Nanobody interface edits against a bacterial glyoxalase/bleomycin resistance protein

Target sequence: MENKWDGLITFFGTKDLEVTHKFYNKLLGLPLYKDQGECRIYSVPGGGKIGFCTHLSVVIGDKSPIITLLAKDVDNIYARIVESGFSIPKLPEENKKFNIYHFFVNDPNGYTVEIQKFLD

Starting nanobody (VHH) sequence: EVKLVESGGGLVQPGGSLRLSCAASGFTSGIVDMAWYRQTPGKQRDLVADIFLNTPPEYGDSVKGRFTISRDNTKNTVYLQMNSLKPEDTAVYYCTAMYWPNRGGTGVDESWGQGTQVTVSS

A model of the two together, with the target as the first chain:
């Protein structure tokens, strides 16, 4: 299959680029890919990019959006987020329906972030 | 709520030094970030120094190499050591604290002190 696409960015709104940077770059370790003033874009090392822009509204539905980050050591990331002062309602747990090990946290904007690995 | 009180400002000659302190009181257990900003009349507040959790501090370009931010291990007090002061460092210096809501809530809360005047003049 010929790959005609060079990448993917998903954009979200934010009210505060600096606090968002602290969560995704300083806490979670996502590299800053570009700073466009009103937007900052972060690389996810396994592929793809996520961006946050002040000219976009923060829009949060009942069950979406979900930003899922895949990681080998879910427990380590859980511990770092709890240490930073976020409350996480459930411990990391296995979901046998999807054969995953994961937990959820809300980011500083209120978006749902899932930290996950596949078990198969 | 967190309350912040700055101290240590004053009048100093060019080339001199000052040490600012910011004491936090109230509900301090959730503080993840403390920073110093400065403001001259008619201008926007500028970042001077920022310390987030255990990550390396960040500094505004005009103060790198001259100013050092540090924090007491108790997390209740942050300091700004200002060396080699210049007239352009004259400003009101504000301490800030940033904290996530403890209950997994949305957004970030931010507190500001009332400021301390630093004047660098011969």
């Amino acid at each position: 299959m010929e790959n005609k696409w060079d990448g993917l960015i998903t954009f979200f709104g934010t009210k505060d680029l600096e606090v968002t940077h602290k969560f995704y770059n300083k806490l979670l370790g996502l590299p800053l890919y570009k700073d466009q003033g009103e937007c900052r874009i972060y690389s996810v090392p396994g592929g793809g990019k996520i961006g946050f822009c002040t000219h976009l509204s923060v829009v949060i539905g009942d069950k979406s959006p979900i930003i899922t980050l895949l990681a080998k050591d879910v427990d380590n990331i859980y511990a770092r987020i709890v240490e930073s002062g976020f409350s996480i309602p459930k411990l990391p747990e296995e979901n046998k329906k999807f054969n995953i090990y994961h937990f959820f946290v809300n980011d500083p904007n209120g978006y749902t972030v899932e930290i996950q690995k596949f078990l198969d | 709520e967190v309350k912040l009180v700055e101290s240590g400002g004053g009048l100093v000659q060019p080339g001199g030094s000052l040490r600012l302190s910011c004491a936090a009181s109230g509900f301090t257990s959730g503080i993840v970030d403390m920073a110093w900003y400065r403001q001259t009349p008619g201008k926007q507040r500028d970042l001077v120094a920022d310390i987030f959790l255990n990550t390396p501090p960040e500094y505004g370009d005009s103060v790198k190499g001259r100013f050092t931010i540090s924090r007491d291990n108790t997390k209740n007090t942050v300091y700004l050591q200002m060396n080699s002061l210049k007239p352009e460092d004259t400003a009101v210096y504000y301490c800030t604290a940033m904290y996530w809501p403890n209950r997994g809530g949305t957004g970030v809360d931010e507190s500001w002190g009332q400021g301390t005047q630093v004047t660098v003049s011969s």

The site on this glyoxalase/bleomycin resistance protein combines two helical lysines, Lys22 and Lys26, with a hydrophobic patch of Val19, Phe86 and Pro108. The starting binder meets the lysines with Asp33, Asp50 and Glu58, and covers the patch with Trp100.

Numbering is sequential along each chain, and residues below belong to the binder unless marked as the target's. Structures and binding effects alike are a model's presumably reasonable guesses, not measurements.

1. Glutamate 58 to aspartate on the binder: predicted binding is up against the starting design. This CDR2 residue keeps its salt bridge to target Lys26 but stops packing against it, and Val108 leaves target Val19. A shorter acid may hold the same charge pair with less flexibility to lose. This variant becomes the incumbent, the design that further edits build on.

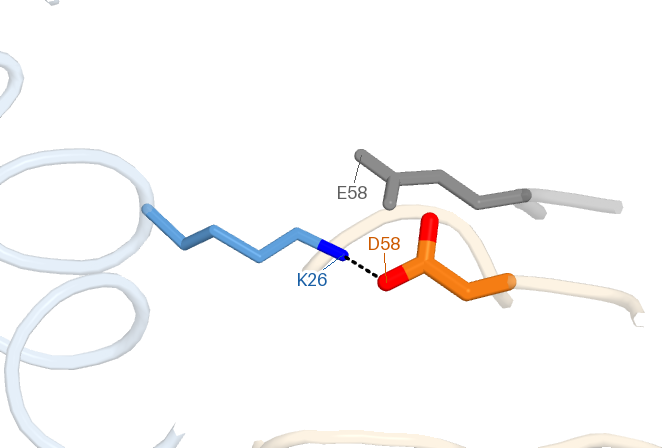
Glutamate 58 to aspartate beside target Lys26, with the old side chain gray, the new one orange and the target blue. Only one of the repeated predictions is pictured each time, with dashes for its possible hydrogen bonds; the text follows the consensus of the predictions, so the two can differ.

2. Binding-wise, the variant with leucine 53 to glutamine and tryptophan 100 to phenylalanine is predicted to be severely impaired. In the incumbent, Leu53 rests on target Ser84, while Trp100 in CDR3 spans target Val19, Phe23, Phe86 and Pro108. The variant cannot be placed reliably. Lost hydrophobic surface is a plausible cause, though neither edit can be singled out.

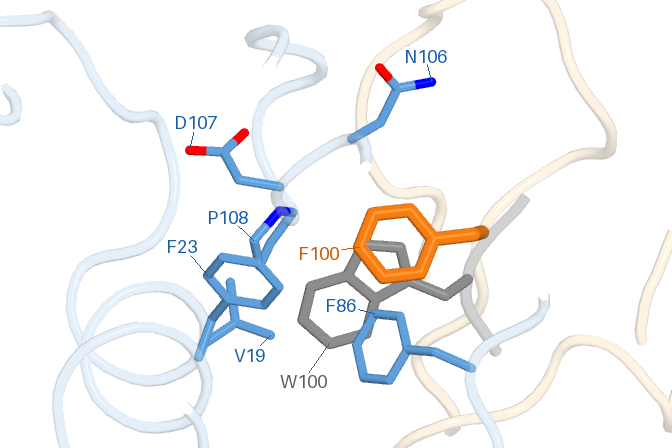
Tryptophan 100 to phenylalanine among target Val19, Phe23, Phe86 and Pro108.

3. The edit is valine 32 to leucine, and the computed verdict is neutral for binding. Val32 in CDR1 has no steady partner, whereas leucine reaches target Val19, Phe86 and Pro108. The pose shifts and CDR2 gains hydrogen bonds, but Phe52 and Trp100 lose some packing. The gains and losses seem to cancel, and valine stays.

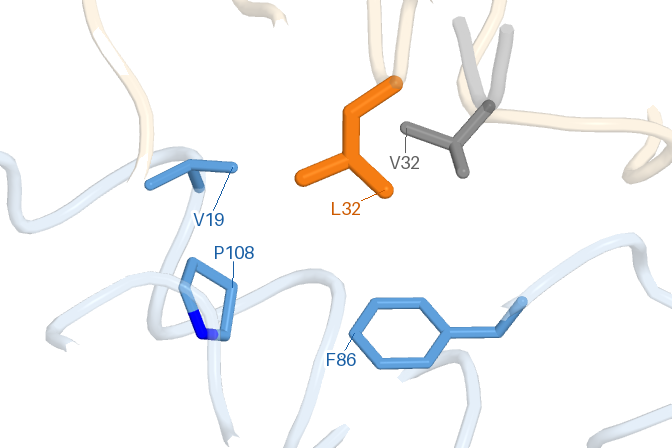
Valine 32 to leucine with target Val19, Phe86 and Pro108.

4. Proline 56 to serine: predicted binding is down against the incumbent. The backbone hydrogen bond to target Lys26 survives and Val108 regains target Val19, so the contacts do not explain the drop. Proline may help by stiffening CDR2, and it is retained.

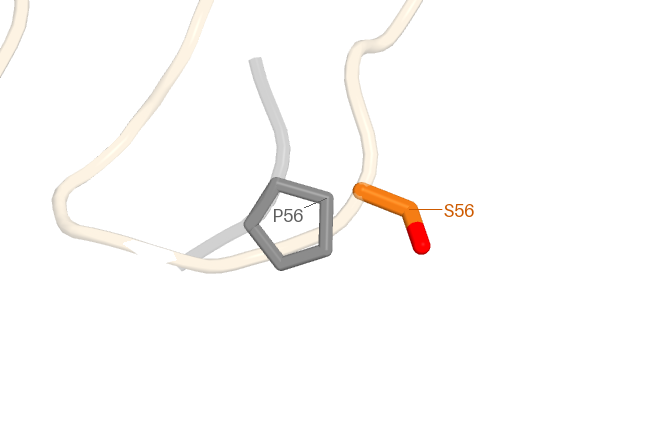
Proline 56 to serine, with no target residue near enough to draw.

5. Binding-wise, the variant with aspartate 33 to leucine and glutamate 110 to arginine is predicted to be greatly improved. Position 33 trades a salt bridge with target Lys22 for packing, presumably along the lysine's hydrocarbon stem. Position 110 in CDR3, previously without a steady contact, forms a salt bridge with target Asp16. The pose shifts: Asn54 hydrogen-bonds to target Ser84 and Thr55 to target Lys26, while Phe52, Leu53 and Trp100 give up some earlier packing. The credit cannot be divided, and both edits carry forward.

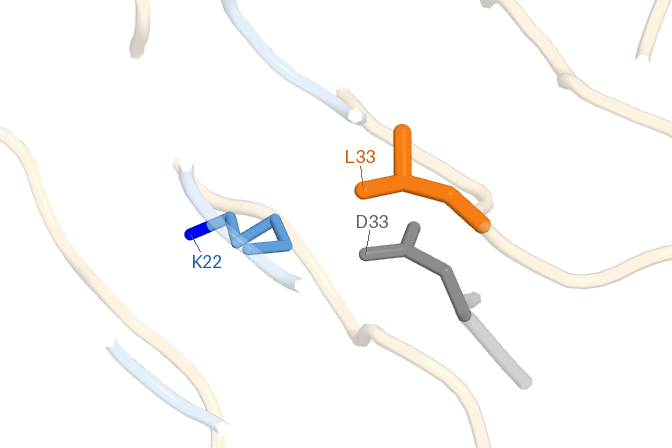
Aspartate 33 to leucine beside target Lys22.

6. The edits are phenylalanine 52 to tryptophan and threonine 106 to histidine, and the modelled verdict is strongly destabilizing for binding. Phe52 lies against target Lys22 and Leu27; tryptophan leaves the latter for target Val19 and Phe86. His106 presses on target Ile60, which threonine only grazes. However, Thr55 and Pro56 lose their hydrogen bonds to target Lys26, suggesting that added bulk displaces CDR2. Neither edit is kept.

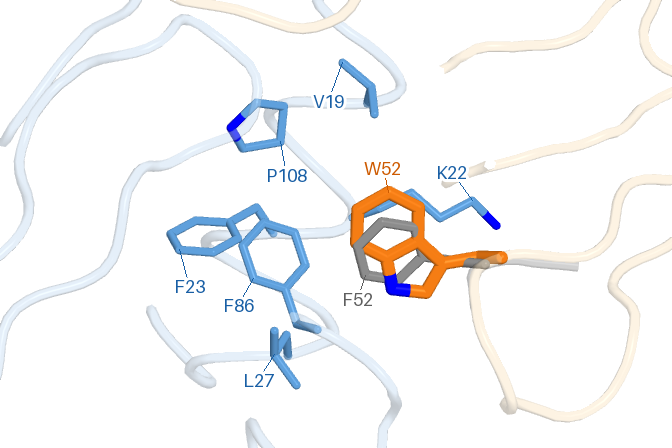
Phenylalanine 52 to tryptophan among target Val19, Lys22, Leu27 and Phe86.

7. Glycine 107 to alanine with valine 108 to alanine: expected binding is down against the incumbent. Ala107 packs against target Asn109, which glycine only brushes, and Ala108 keeps valine's backbone hydrogen bond and packing with target Pro108. Asn54 and Trp100 gain contacts while Leu33 loses target Lys22, leaving no clear explanation. The CDR3 loop may need glycine's freedom or valine's bulk.

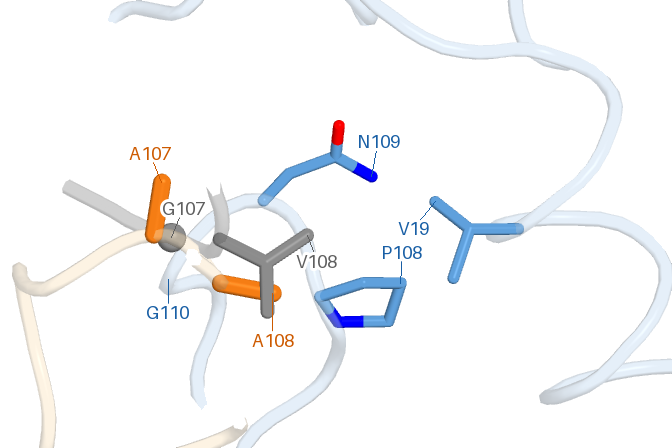
Glycine 107 and valine 108, each to alanine, near target Val19, Pro108, Asn109 and Gly110.

8. The variant with leucine 53 to tyrosine and tryptophan 100 to lysine has badly impaired predicted binding. In the incumbent, Leu53 covers target Gly85 and Phe86, and Trp100 meets target Phe86, Asp107 and Pro108. No trustworthy pose emerges for the variant. Burying a charge on this largely nonpolar surface is probably costly, although tyrosine may also fit poorly.

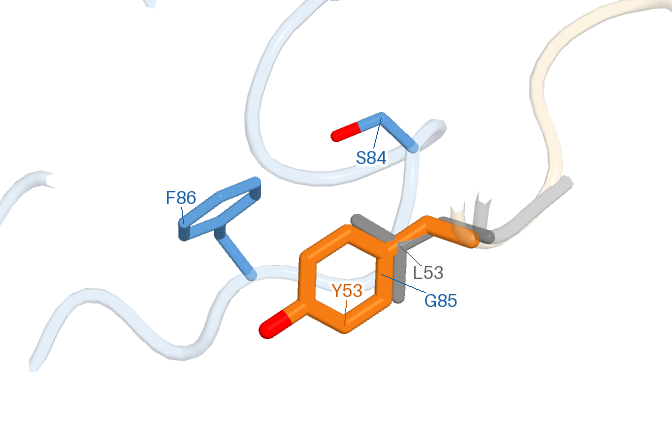
Leucine 53 to tyrosine by target Ser84, Gly85 and Phe86.

9. For leucine 33 to tryptophan with threonine 106 to leucine, the predicted verdict is neutral. Position 33 moves from target Lys22 to target Glu18 and Val19, Leu106 firms up a faint contact with target Ile60, and Leu47 picks up target Glu18. The larger side chains seem to fit without net benefit, so the incumbent stands.

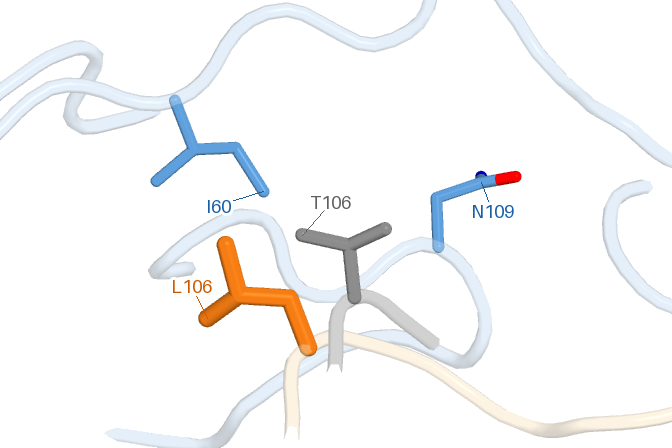
Threonine 106 to leucine near target Ile60 and Asn109.

10. Asparagine 54 to glycine with threonine 106 to valine: computed binding is sharply down. Glycine keeps the backbone-to-backbone hydrogen bond with target Ser84 but loses asparagine's side-chain bond and packing there, and Thr55 loses its bond to target Lys26. Val106 stays as peripheral as threonine, which makes position 54 the likelier cause.

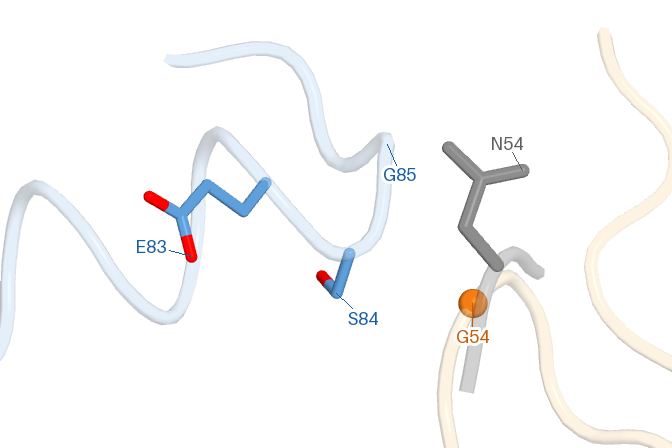
Asparagine 54 to glycine beside target Glu83, Ser84 and Gly85.

11. Binding-wise, the variant with phenylalanine 52 to valine and aspartate 58 to serine is modelled as heavily impaired. Asp58 pairs with both target Lys22 and Lys26 in the incumbent, while serine finds no lasting partner. The binder adopts a different pose, with Val52 on target Val82 instead of target Lys22 and Leu27. The ring and acid together probably anchor CDR2 to the helix.

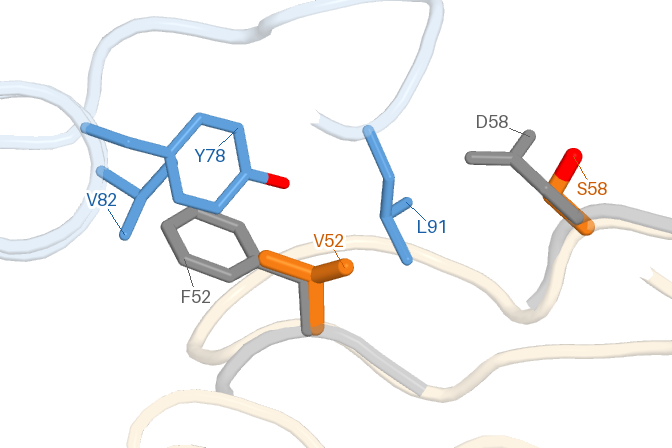
Phenylalanine 52 to valine and aspartate 58 to serine, with the old binder laid onto the new pose near target Tyr78, Val82 and Leu91.

12. The edit is valine 32 to leucine, now on the current incumbent, and the computed verdict is neutral. Valine skims target Val19, while leucine packs against target Val19, Phe86 and Pro108. Neighboring Leu33 loses target Lys22, which may offset the gain, and the edit is dropped.

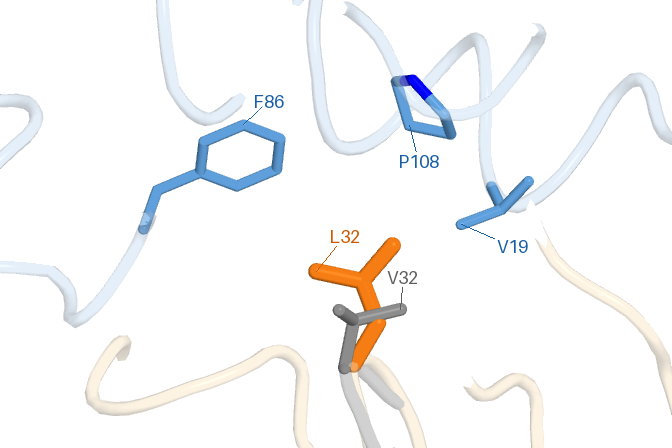
Valine 32 to leucine alongside target Val19, Phe86 and Pro108.

13. Leucine 53 to glutamine with glycine 107 to tyrosine: predicted binding is far below the incumbent's. Glutamine keeps target Gly85 and Phe86 and adds target Ser84, and tyrosine leans on target Asn109, but Asn54 loses its side-chain bond to target Ser84. A polar amide may suit this spot less than leucine, or tyrosine may strain CDR3.

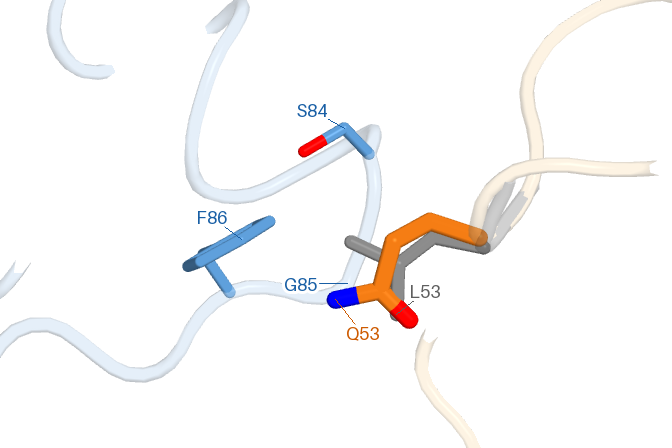
Leucine 53 to glutamine by target Ser84, Gly85 and Phe86.

14. Binding-wise, the methionine 98 to glutamate variant is predicted to be greatly impaired. Met98 in CDR3 lies against target Asp16 and Val19, whereas glutamate hardly reaches the valine. The pose shifts, and although Trp100 gains packing, Val108 loses its backbone bond to target Pro108. Repulsion from target Asp16 is a likely cause.

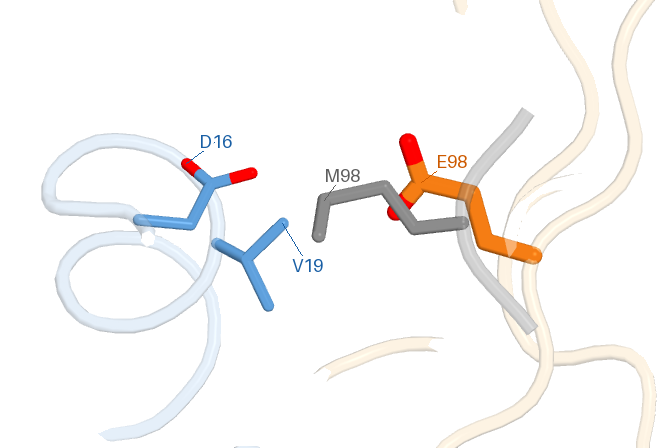
Methionine 98 to glutamate near target Asp16 and Val19.

15. For leucine 53 to lysine, the modelled verdict is strongly destabilizing for binding. Leucine sits on target Gly85 and Phe86, and with lysine no dependable complex is found. This edit stands alone, so it is the clearest sign that the position tolerates a positive charge poorly.

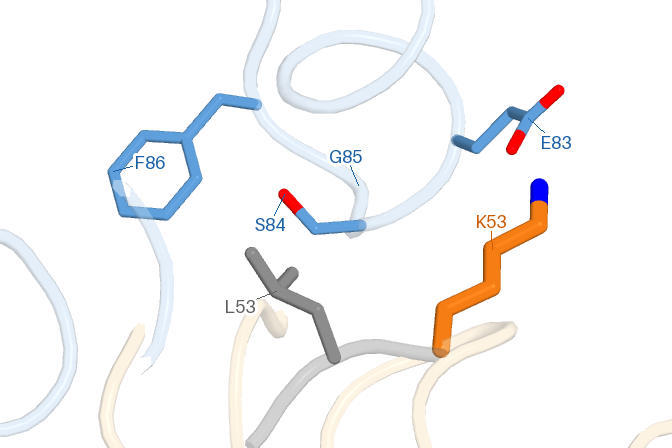
Leucine 53 to lysine by target Glu83, Ser84, Gly85 and Phe86.

16. Methionine 98 to valine: predicted binding is up against the incumbent. Valine keeps target Val19 and releases target Asp16, while Leu33 also settles onto target Val19. Considered alongside glutamate, this suggests that a compact, nonpolar side chain suits a spot between a valine and an acid. The edit is kept.

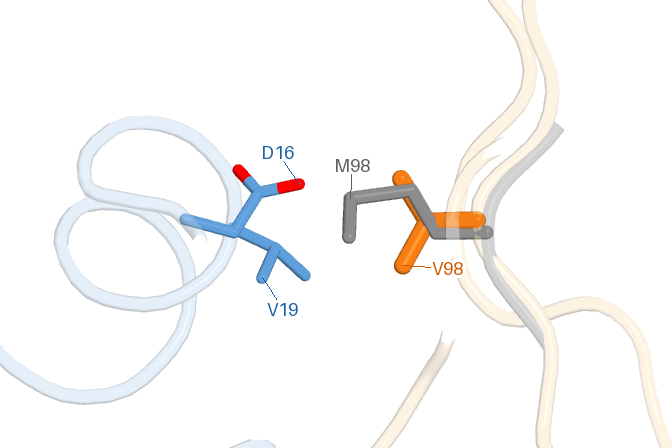
Methionine 98 to valine near target Asp16 and Val19.

The best design overall is variant 16, with a confidently modelled interface and far better predicted binding than the start. It carries aspartate 33 to leucine, glutamate 58 to aspartate, methionine 98 to valine and glutamate 110 to arginine.

Final sequence: EVKLVESGGGLVQPGGSLRLSCAASGFTSGIVLMAWYRQTPGKQRDLVADIFLNTPPDYGDSVKGRFTISRDNTKNTVYLQMNSLKPEDTAVYYCTAVYWPNRGGTGVDRSWGQGTQVTVSS

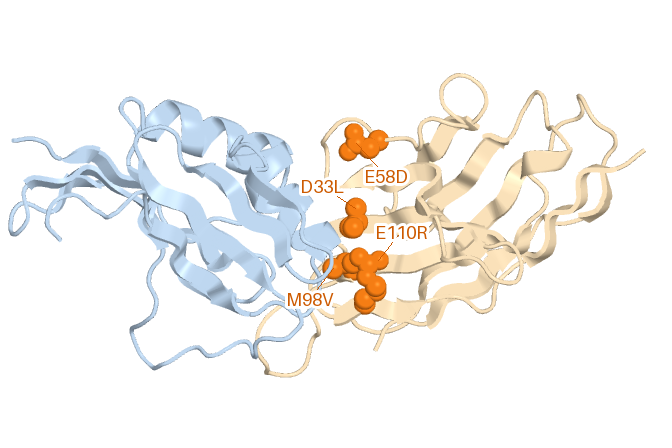
The final complex, with the target pale blue, the binder pale orange and side chains that differ from the start as orange spheres.

For this target, the predictions favor matched charges around a hydrophobic center. Asp50 and Asp58 pair with target Lys22, Asp58 also with target Lys26, Asp109 with target Lys15, and Arg110 with target Asp16. Nonpolar side chains do most of the packing: Leu33 and Val98 on target Val19, Phe52 on target Lys22 and Leu27, Leu53 on target Gly85 and Phe86, and Trp100 and Val108 on target Pro108. Hydrogen bonds tie Asn54 to target Ser84, Thr55 and Pro56 to target Lys26, and Val108 to target Pro108.

The predictions most directly disfavor lysine at 53, glutamate at 98 and serine at 56. Paired edits also suggest caution in replacing Phe52, Asn54, Asp58, Trp100, Gly107 or Val108. Extra bulk at 32, or at 33 and 106 together, adds contacts without improving predicted binding.